# Side-chain swaps in a nanobody against RimM

The target is the PRC barrel domain of ribosome maturation factor RimM from *Methylobacterium nodulans*.

Target sequence: DEDEFFSADLIGLAVVDAAGTRLGTIRAVPNYGGGDLLEIEPTGGGAAALLPFTRAFVPKVDIAAREVTIDPPDDL

Starting nanobody, numbered sequentially: QLQLVESGGGLVQAGGSMRLSCAASGTISSNAVGWHRQAPGKQRELVAKIFIESASYDDSVKGRFTISRDNTKNTVYLQMNSLKVEDTAVYYCAARVLVNGDDLYWGQGTQVTVSS

Computed backbone of the complex, before any changes:
């Protein structure tokens, strides 16, 4: 009973933080050997951000709502 | 190896304002960046963090401090308004590189002293 998401289901989803701020859209779900990453195209443009796809950093995935909620890492 | 250099600290009177800068030696646009502070005899505490445009703050500074970034300069700022004596501390910038090893980098710190 693991939570599993195919990368195709994640591409195009909106990325928000816990306060509901729209941060961007998932552009890709690459994996360079260390696990899946969310490649996020920021709403305001600029370089894509990469965030490990883990429950710590991505506590909520709602495919029906077309949205993921992230919890940006602590700097500690 | 990423290097972080804080600047902008100094002496300021209570009620005043100050902006700290954290200049990075390389691209930080995809990193989580935070400001920490350590007052004498206390543990280092996270004050503010930013990822993309998602910013969050310790309750003690909400409404007074604002974290921001300028990706063209590889610099993150902490704007501190309505300063209190209790804000006196060494302020440290930290960046967490989330790919290729998930490394954490710290600056040397900059002293902020708020006088009454």
């Amino acid at each position: 009973d693991e939570d599993e998401f195919f990368s195709a289901d994640l591409i195009g989803l909106a990325v928000v933080d816990a306060a509901g701020t729209r941060l961007g859209t998932i552009r890709a779900v690459p994996n360079y050997g260390g696990g899946d990453l969310l490649e996020i195209e920021p709403t305001g443009g600029g370089a894509a951000a990469l965030l490990p796809f883990t429950r710590a950093f991505v506590p909520k995935v709602d495919i029906a709502a077309r949205e993921v909620t992230i919890d940006p890492p602590d700097d500690l | 190896q990423l290097q972080l250099v804080e600047s902008g600290g100094g002496l300021v009177q209570a009620g005043g304002s100050m902006r700290l800068s954290c200049a990075a030696s390389g691209t930080i646009s995809s990193n989580a960046v935070g400001w920490h502070r350590q007052a004498p005899g206390k543990q280092r505490e996270l004050v503010a963090k930013i990822f993309i445009e998602s910013a969050s703050y310790d309750d003690s500074v909400k409404g007074r401090f604002t974290i921001s970034r300028d990706n063209t300069k590889n610099t993150v700022y902490l704007q501190m308004n309505s300063l209190k004596v209790e804000d006196t501390a060494v302020y440290y910038c930290a960046a967490r590189v989330l790919v290729n090893g998930d490394d954490l980098y710290w600056g040397q710190g900059t002293q902020v002293t708020v006088s009454s």

All structures here are modelled, so every effect on binding is a prediction, not a measurement.

## Step 1

Problem: What do K49E in CDR2 and V99K in CDR3 do to the starting nanobody?

Solution: They bring a large predicted loss, so the start remains the parent, the design to beat. Binder Lys49 forms a salt bridge with target Asp74, and binder Val99 rests against target Leu50. The variant cannot be placed reliably, but repulsion between its glutamate and that aspartate may contribute.

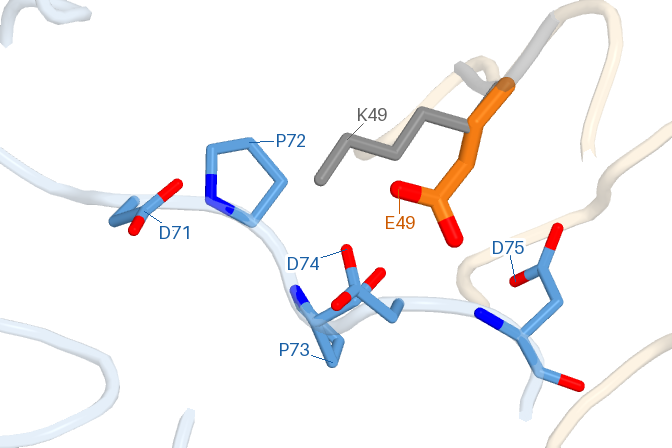
K49E overlaid on the parent's pose near target Asp71 to Asp75, with the old side chain gray, the new orange and the target blue. Throughout, dashed lines are the polar contacts of just the one model drawn; a bond that most other predictions lack is treated as absent in the text.

## Step 2

Problem: How do the CDR3 swaps A94H and V99L fare?

Solution: The score is essentially level, and the parent stays. Binder position 99 trades target Leu50 for Tyr32, while the new histidine only grazes target Asp75 and Leu76. Contacts seem to shift without improving.

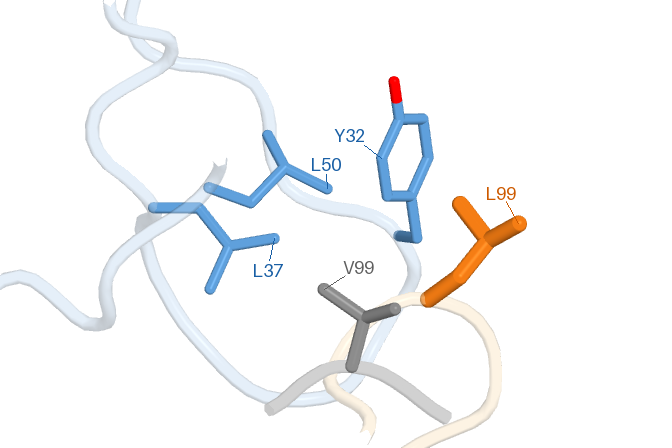
V99L beside target Tyr32, Leu37 and Leu50.

## Step 3

Problem: What follows from A32T in CDR1 with L98V in CDR3?

Solution: The pair is predicted to boost binding and is carried forward. Binder Thr32 keeps target Pro73 and adds Leu76, while binder Val98 leaves Pro73 for target Leu37, Leu50 and Pro52. Broader nonpolar contact may explain the gain, though neither swap can be credited alone.

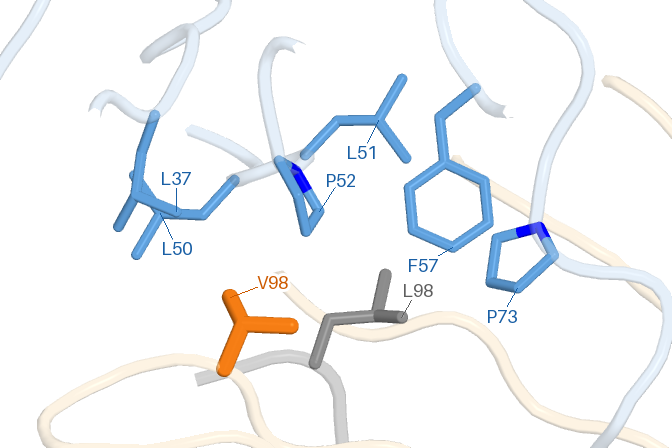
L98V among target Leu37, Leu50, Pro52 and Pro73.

## Step 4

Problem: Does G101P in CDR3 matter?

Solution: Predicted binding hardly moves, so the parent stays. Proline restricts a loop far more than glycine does, but neither makes lasting contact with the target here.

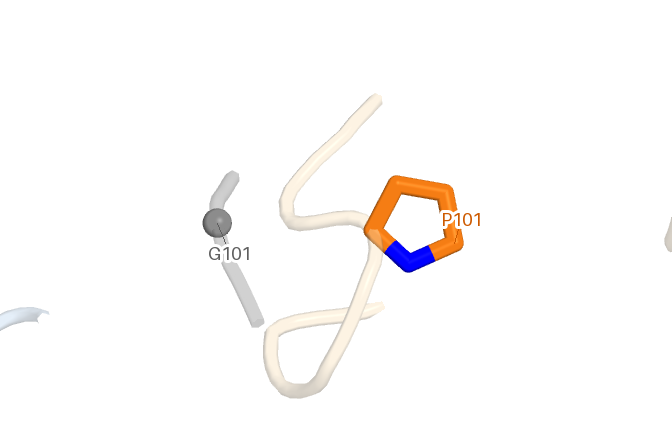
G101P with the parent overlaid on the new pose and no target residue close enough to draw.

## Step 5

Problem: What about T32V in CDR1 with V98L in CDR3?

Solution: The variant scores about the same and is set aside. Binder Val32 only brushes target Pro72 and Pro73, while binder Leu98 meets target Pro52, Phe57 and Pro73. One set of nonpolar contacts apparently stands in for another.

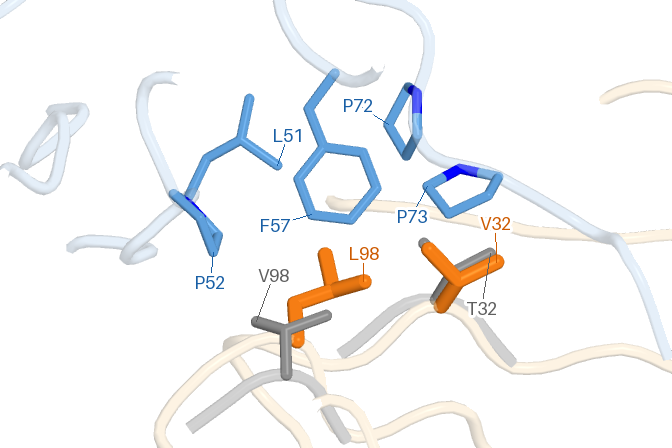
V98L and T32V near target Pro52, Phe57 and Pro73, with the parent overlaid on the new pose.

## Step 6

Problem: What does K49I do in CDR2?

Solution: It is superior by the score and gives the new parent. The lysine's salt bridge to target Asp74 and hydrogen bonds to the Pro72 and Pro73 backbone give way to isoleucine lying along Asp74, Asp75 and Leu76. Binder Arg96 replaces His36 in bonding to the target Leu76 backbone. A better fit against the target's tail may outweigh the lost polar contacts.

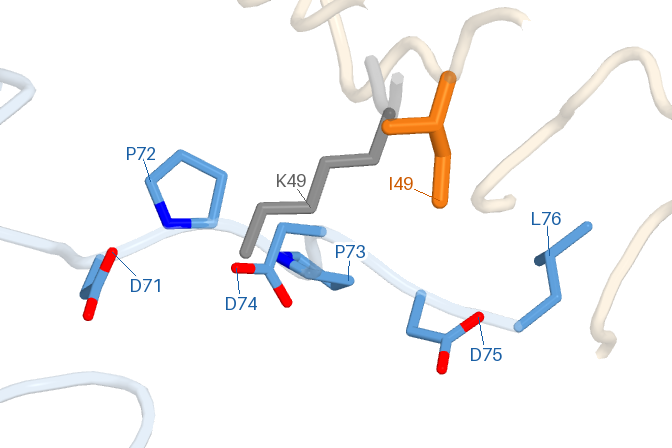
K49I beside target Asp71 to Leu76.

## Step 7

Problem: How does the design respond to T27N in CDR1 and I52N in CDR2?

Solution: It is expected to be a much weaker binder and is dropped. Binder Thr27 only skims target Ala47, but binder Ile52 nestles among target Leu23, Ile40, Pro42 and Ala49. A polar amide probably suits that hydrophobic patch poorly, though no dependable model of the complex emerges.

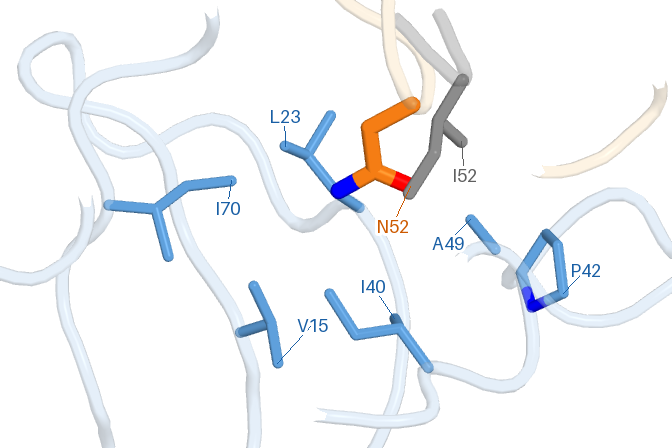
I52N overlaid on the parent's pose near target Leu23, Ile40, Pro42 and Ala49.

## Step 8

Problem: What is the effect of S56N in CDR2?

Solution: The prediction is about unchanged, and the parent stays. Both small polar side chains only just reach target Asp74, suggesting a peripheral position.

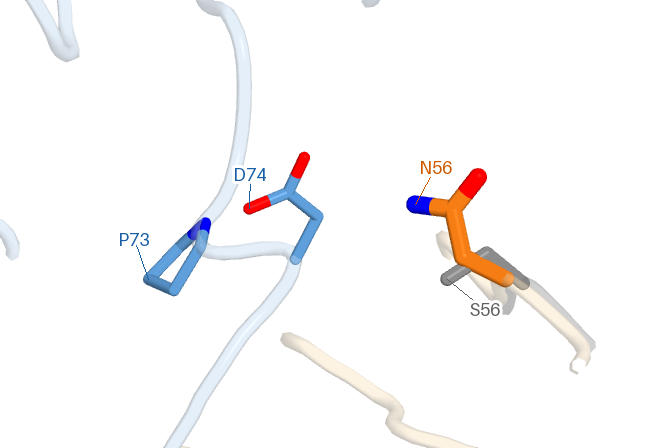
S56N near target Pro73 and Asp74.

## Step 9

Problem: Where do N31Y in CDR1 and V97N in CDR3 lead?

Solution: They yield a large predicted gain, and both are kept. Neither position steadily touches the target before or after, so direct contacts do not explain it. Elsewhere, binder Ser29 and Ser30 gain hydrogen bonds to the backbone of target Ala48 and Leu50 respectively, and binder Ser54 gains one to target Asp17. The loops may settle differently.

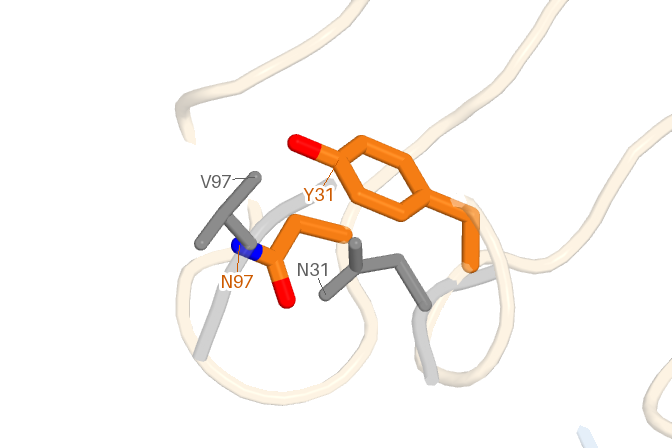
N31Y and V97N, with no target residue close enough to draw.

## Step 10

Problem: What happens with I49K and E53D, both in CDR2?

Solution: The result is a near tie by the score, so the parent stays. Binder Lys49 regains its salt bridge to target Asp74, and binder Asp53 stays at the fringe, near target Thr21 and Leu23. In this setting, charge pairing at position 49 seems about as useful as nonpolar contact.

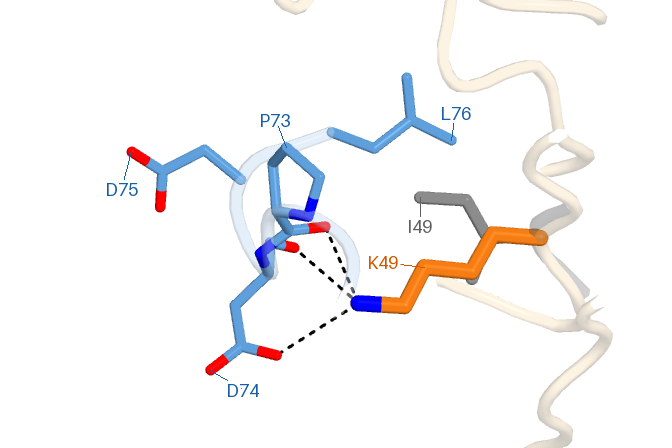
I49K beside target Pro73 to Leu76.

## Step 11

Problem: How do I52S in CDR2 and A94L in CDR3 compare with the parent?

Solution: The variant is far inferior by the score and is discarded. Its placement on the target is uncertain. Serine probably cannot cover target Leu23, Ile40 and Ala49 as isoleucine does, and the new leucine might also crowd target Leu76.

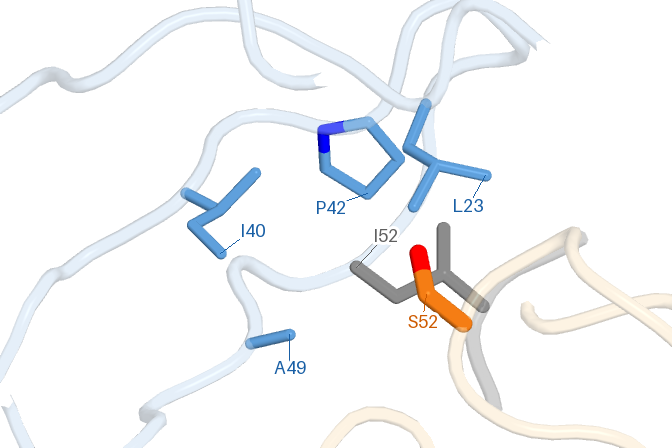
I52S overlaid on the parent's pose near target Leu23, Ile40, Pro42 and Ala49.

## Step 12

Problem: What comes of S29F in CDR1 with S54V in CDR2?

Solution: They are predicted to diminish binding sharply and are not kept. Binder Phe29 spreads over target Pro42 and Ala47 to Ala49 but loses the hydrogen bond to Ala48. Binder Val54 touches target Leu23 and Pro72 but loses the bond to Asp17. Added nonpolar surface apparently does not repay those bonds.

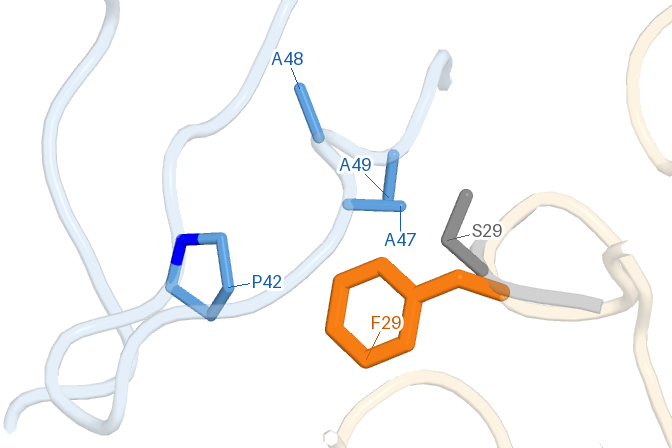
S29F beside target Pro42 and Ala47 to Ala49.

## Step 13

Problem: What does S30G do in CDR1?

Solution: It brings a predicted loss, so serine stays. Binder Ser30 sits against target Leu50 and hydrogen-bonds to its backbone, whereas glycine only grazes target Ala47 to Ala49. Losing that anchor, perhaps with added loop flexibility, is the likely cost.

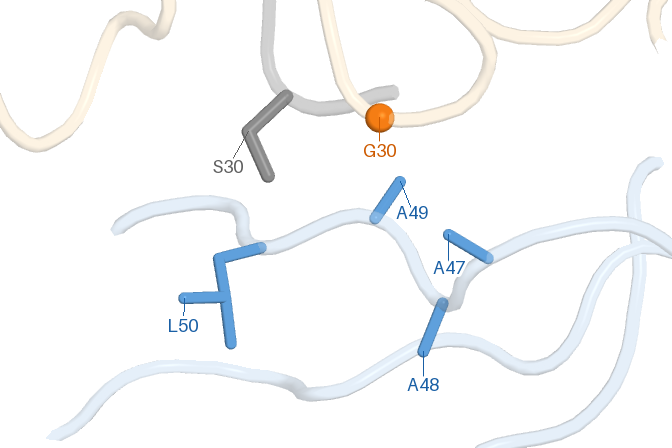
S30G beside target Ala47 to Leu50.

## Step 14

Problem: How do the CDR1 swaps S30D and G34I perform?

Solution: A much weaker binder is expected, and the parent stays. No trustworthy bound structure results. Aspartate cannot donate a hydrogen bond to the target Leu50 backbone as serine can, and isoleucine adds bulk near target Leu76, so either could be responsible.

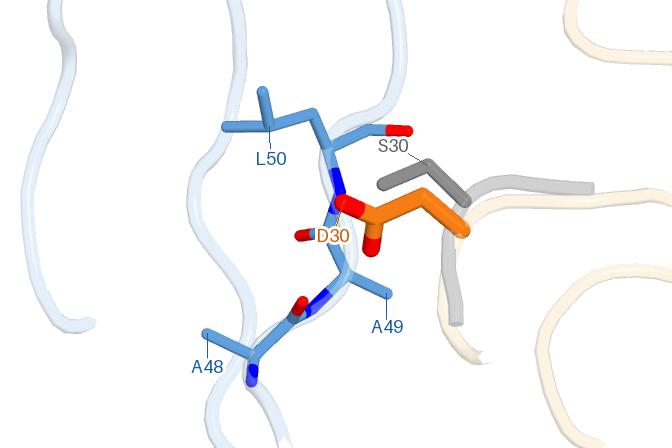
S30D overlaid on the parent's pose near target Ala48 to Leu50.

## Step 15

Problem: What if S29W in CDR1 accompanies S54R in CDR2?

Solution: The predicted loss is large, and neither swap is kept. Binder Trp29 lies against target Gly46, Ala47 and Ala49, and binder Arg54 forms a salt bridge with target Asp71. The serines' hydrogen bonds to target Ala48 and Asp17 disappear, however, and the new contacts seem a poor exchange.

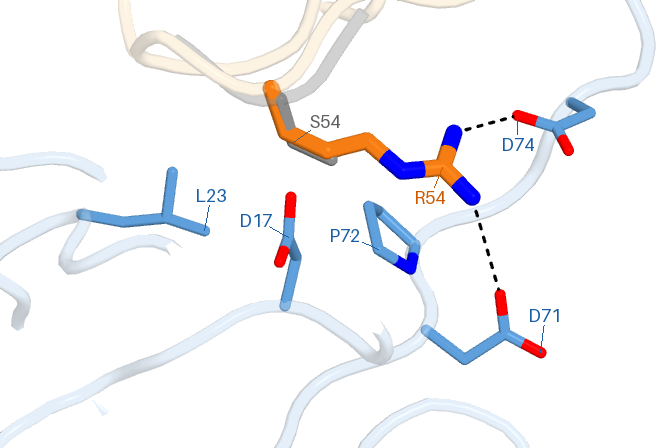
S54R near target Asp17, Leu23, Asp71 and Pro72.

## Step 16

Problem: What does T32V in CDR1 do on its own?

Solution: It scores on a par with the parent, which stays. Binder position 32 shifts from target Leu76 to Pro73. Valine resembles threonine in shape, so the hydroxyl appears dispensable.

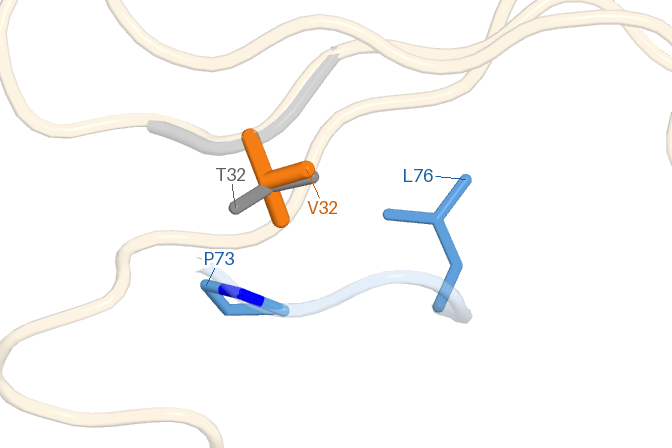
T32V near target Pro73 and Leu76.

## Step 17

Problem: What results from S29Y and S30L in CDR1?

Solution: The pair is predicted to diminish binding greatly and is dropped. Binder Tyr29 touches target Ala47 and Ala48, and binder Leu30 touches target Leu50, but both hydrogen bonds to the target backbone vanish. Contact alone seems insufficient along this stretch.

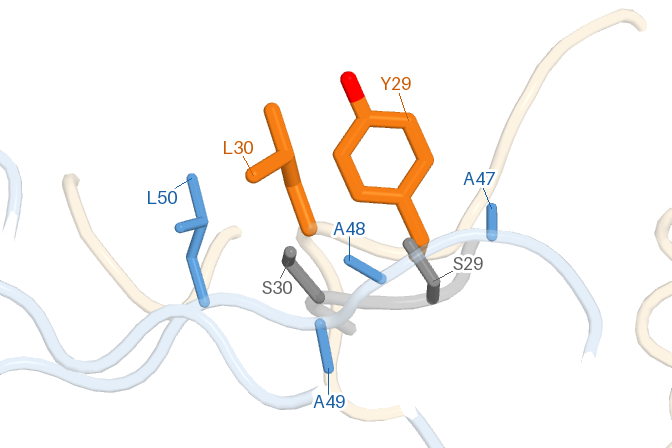
S29Y and S30L beside target Ala47 to Leu50.

## Step 18

Problem: How does S30W in CDR1 fare with L104M in CDR3?

Solution: The variant is inferior by the score, so the parent stands. Binder Met104 makes fuller contact with target Leu76, while binder Trp30 touches target Leu50 without the serine's hydrogen bond. That missing bond would fit the other losses at position 30.

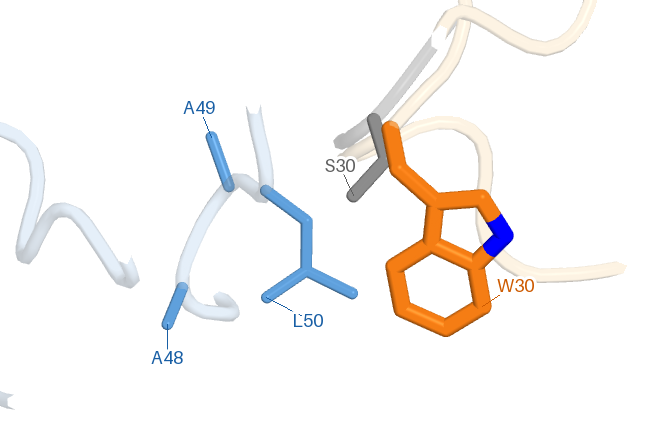
S30W beside target Ala48 to Leu50.

## What this target wants

The best design comes from step 9. It carries N31Y, A32T, K49I, V97N and L98V, has a confidently modelled interface, and is expected to be a much stronger binder than the start.

Final sequence: QLQLVESGGGLVQAGGSMRLSCAASGTISSYTVGWHRQAPGKQRELVAIIFIESASYDDSVKGRFTISRDNTKNTVYLQMNSLKVEDTAVYYCAARNVVNGDDLYWGQGTQVTVSS

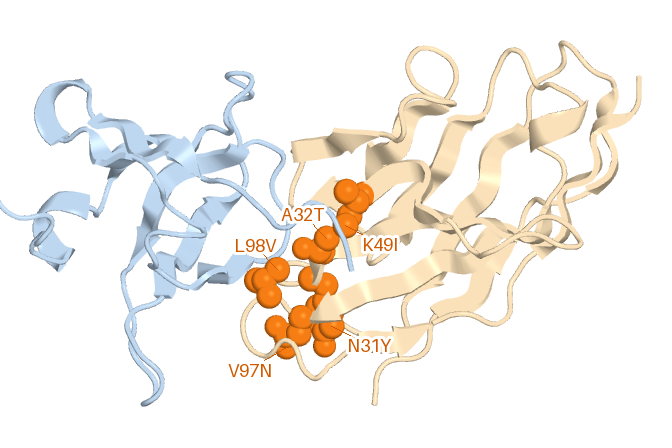
The final complex, with the target pale blue, the binder pale orange and side chains that differ from the start as orange spheres.

The predictions favor small hydrogen-bonding side chains at binder positions 29, 30 and 54, where serines engage the target's Ala48 and Leu50 backbone and Asp17. Only position 30 is tested alone. Beside them, they favor a hydrophobic core, with binder Ile52 against target Leu23, Ile40 and Ala49, and the unvaried binder Phe51 against target Leu51, Ile70 and Pro72.

Near the target's tail, the models accept threonine or valine at binder position 32 and valine or leucine at 98. At 49 they favor isoleucine, although lysine matches it when paired with E53D. Binder Tyr31 and Asn97 are favored as a pair, apparently for indirect reasons.

The predictions argue against replacing the three serines with bulky residues or putting glycine at 30. From paired swaps, they also caution against a polar residue at 52 and an acidic one at 30 or 49.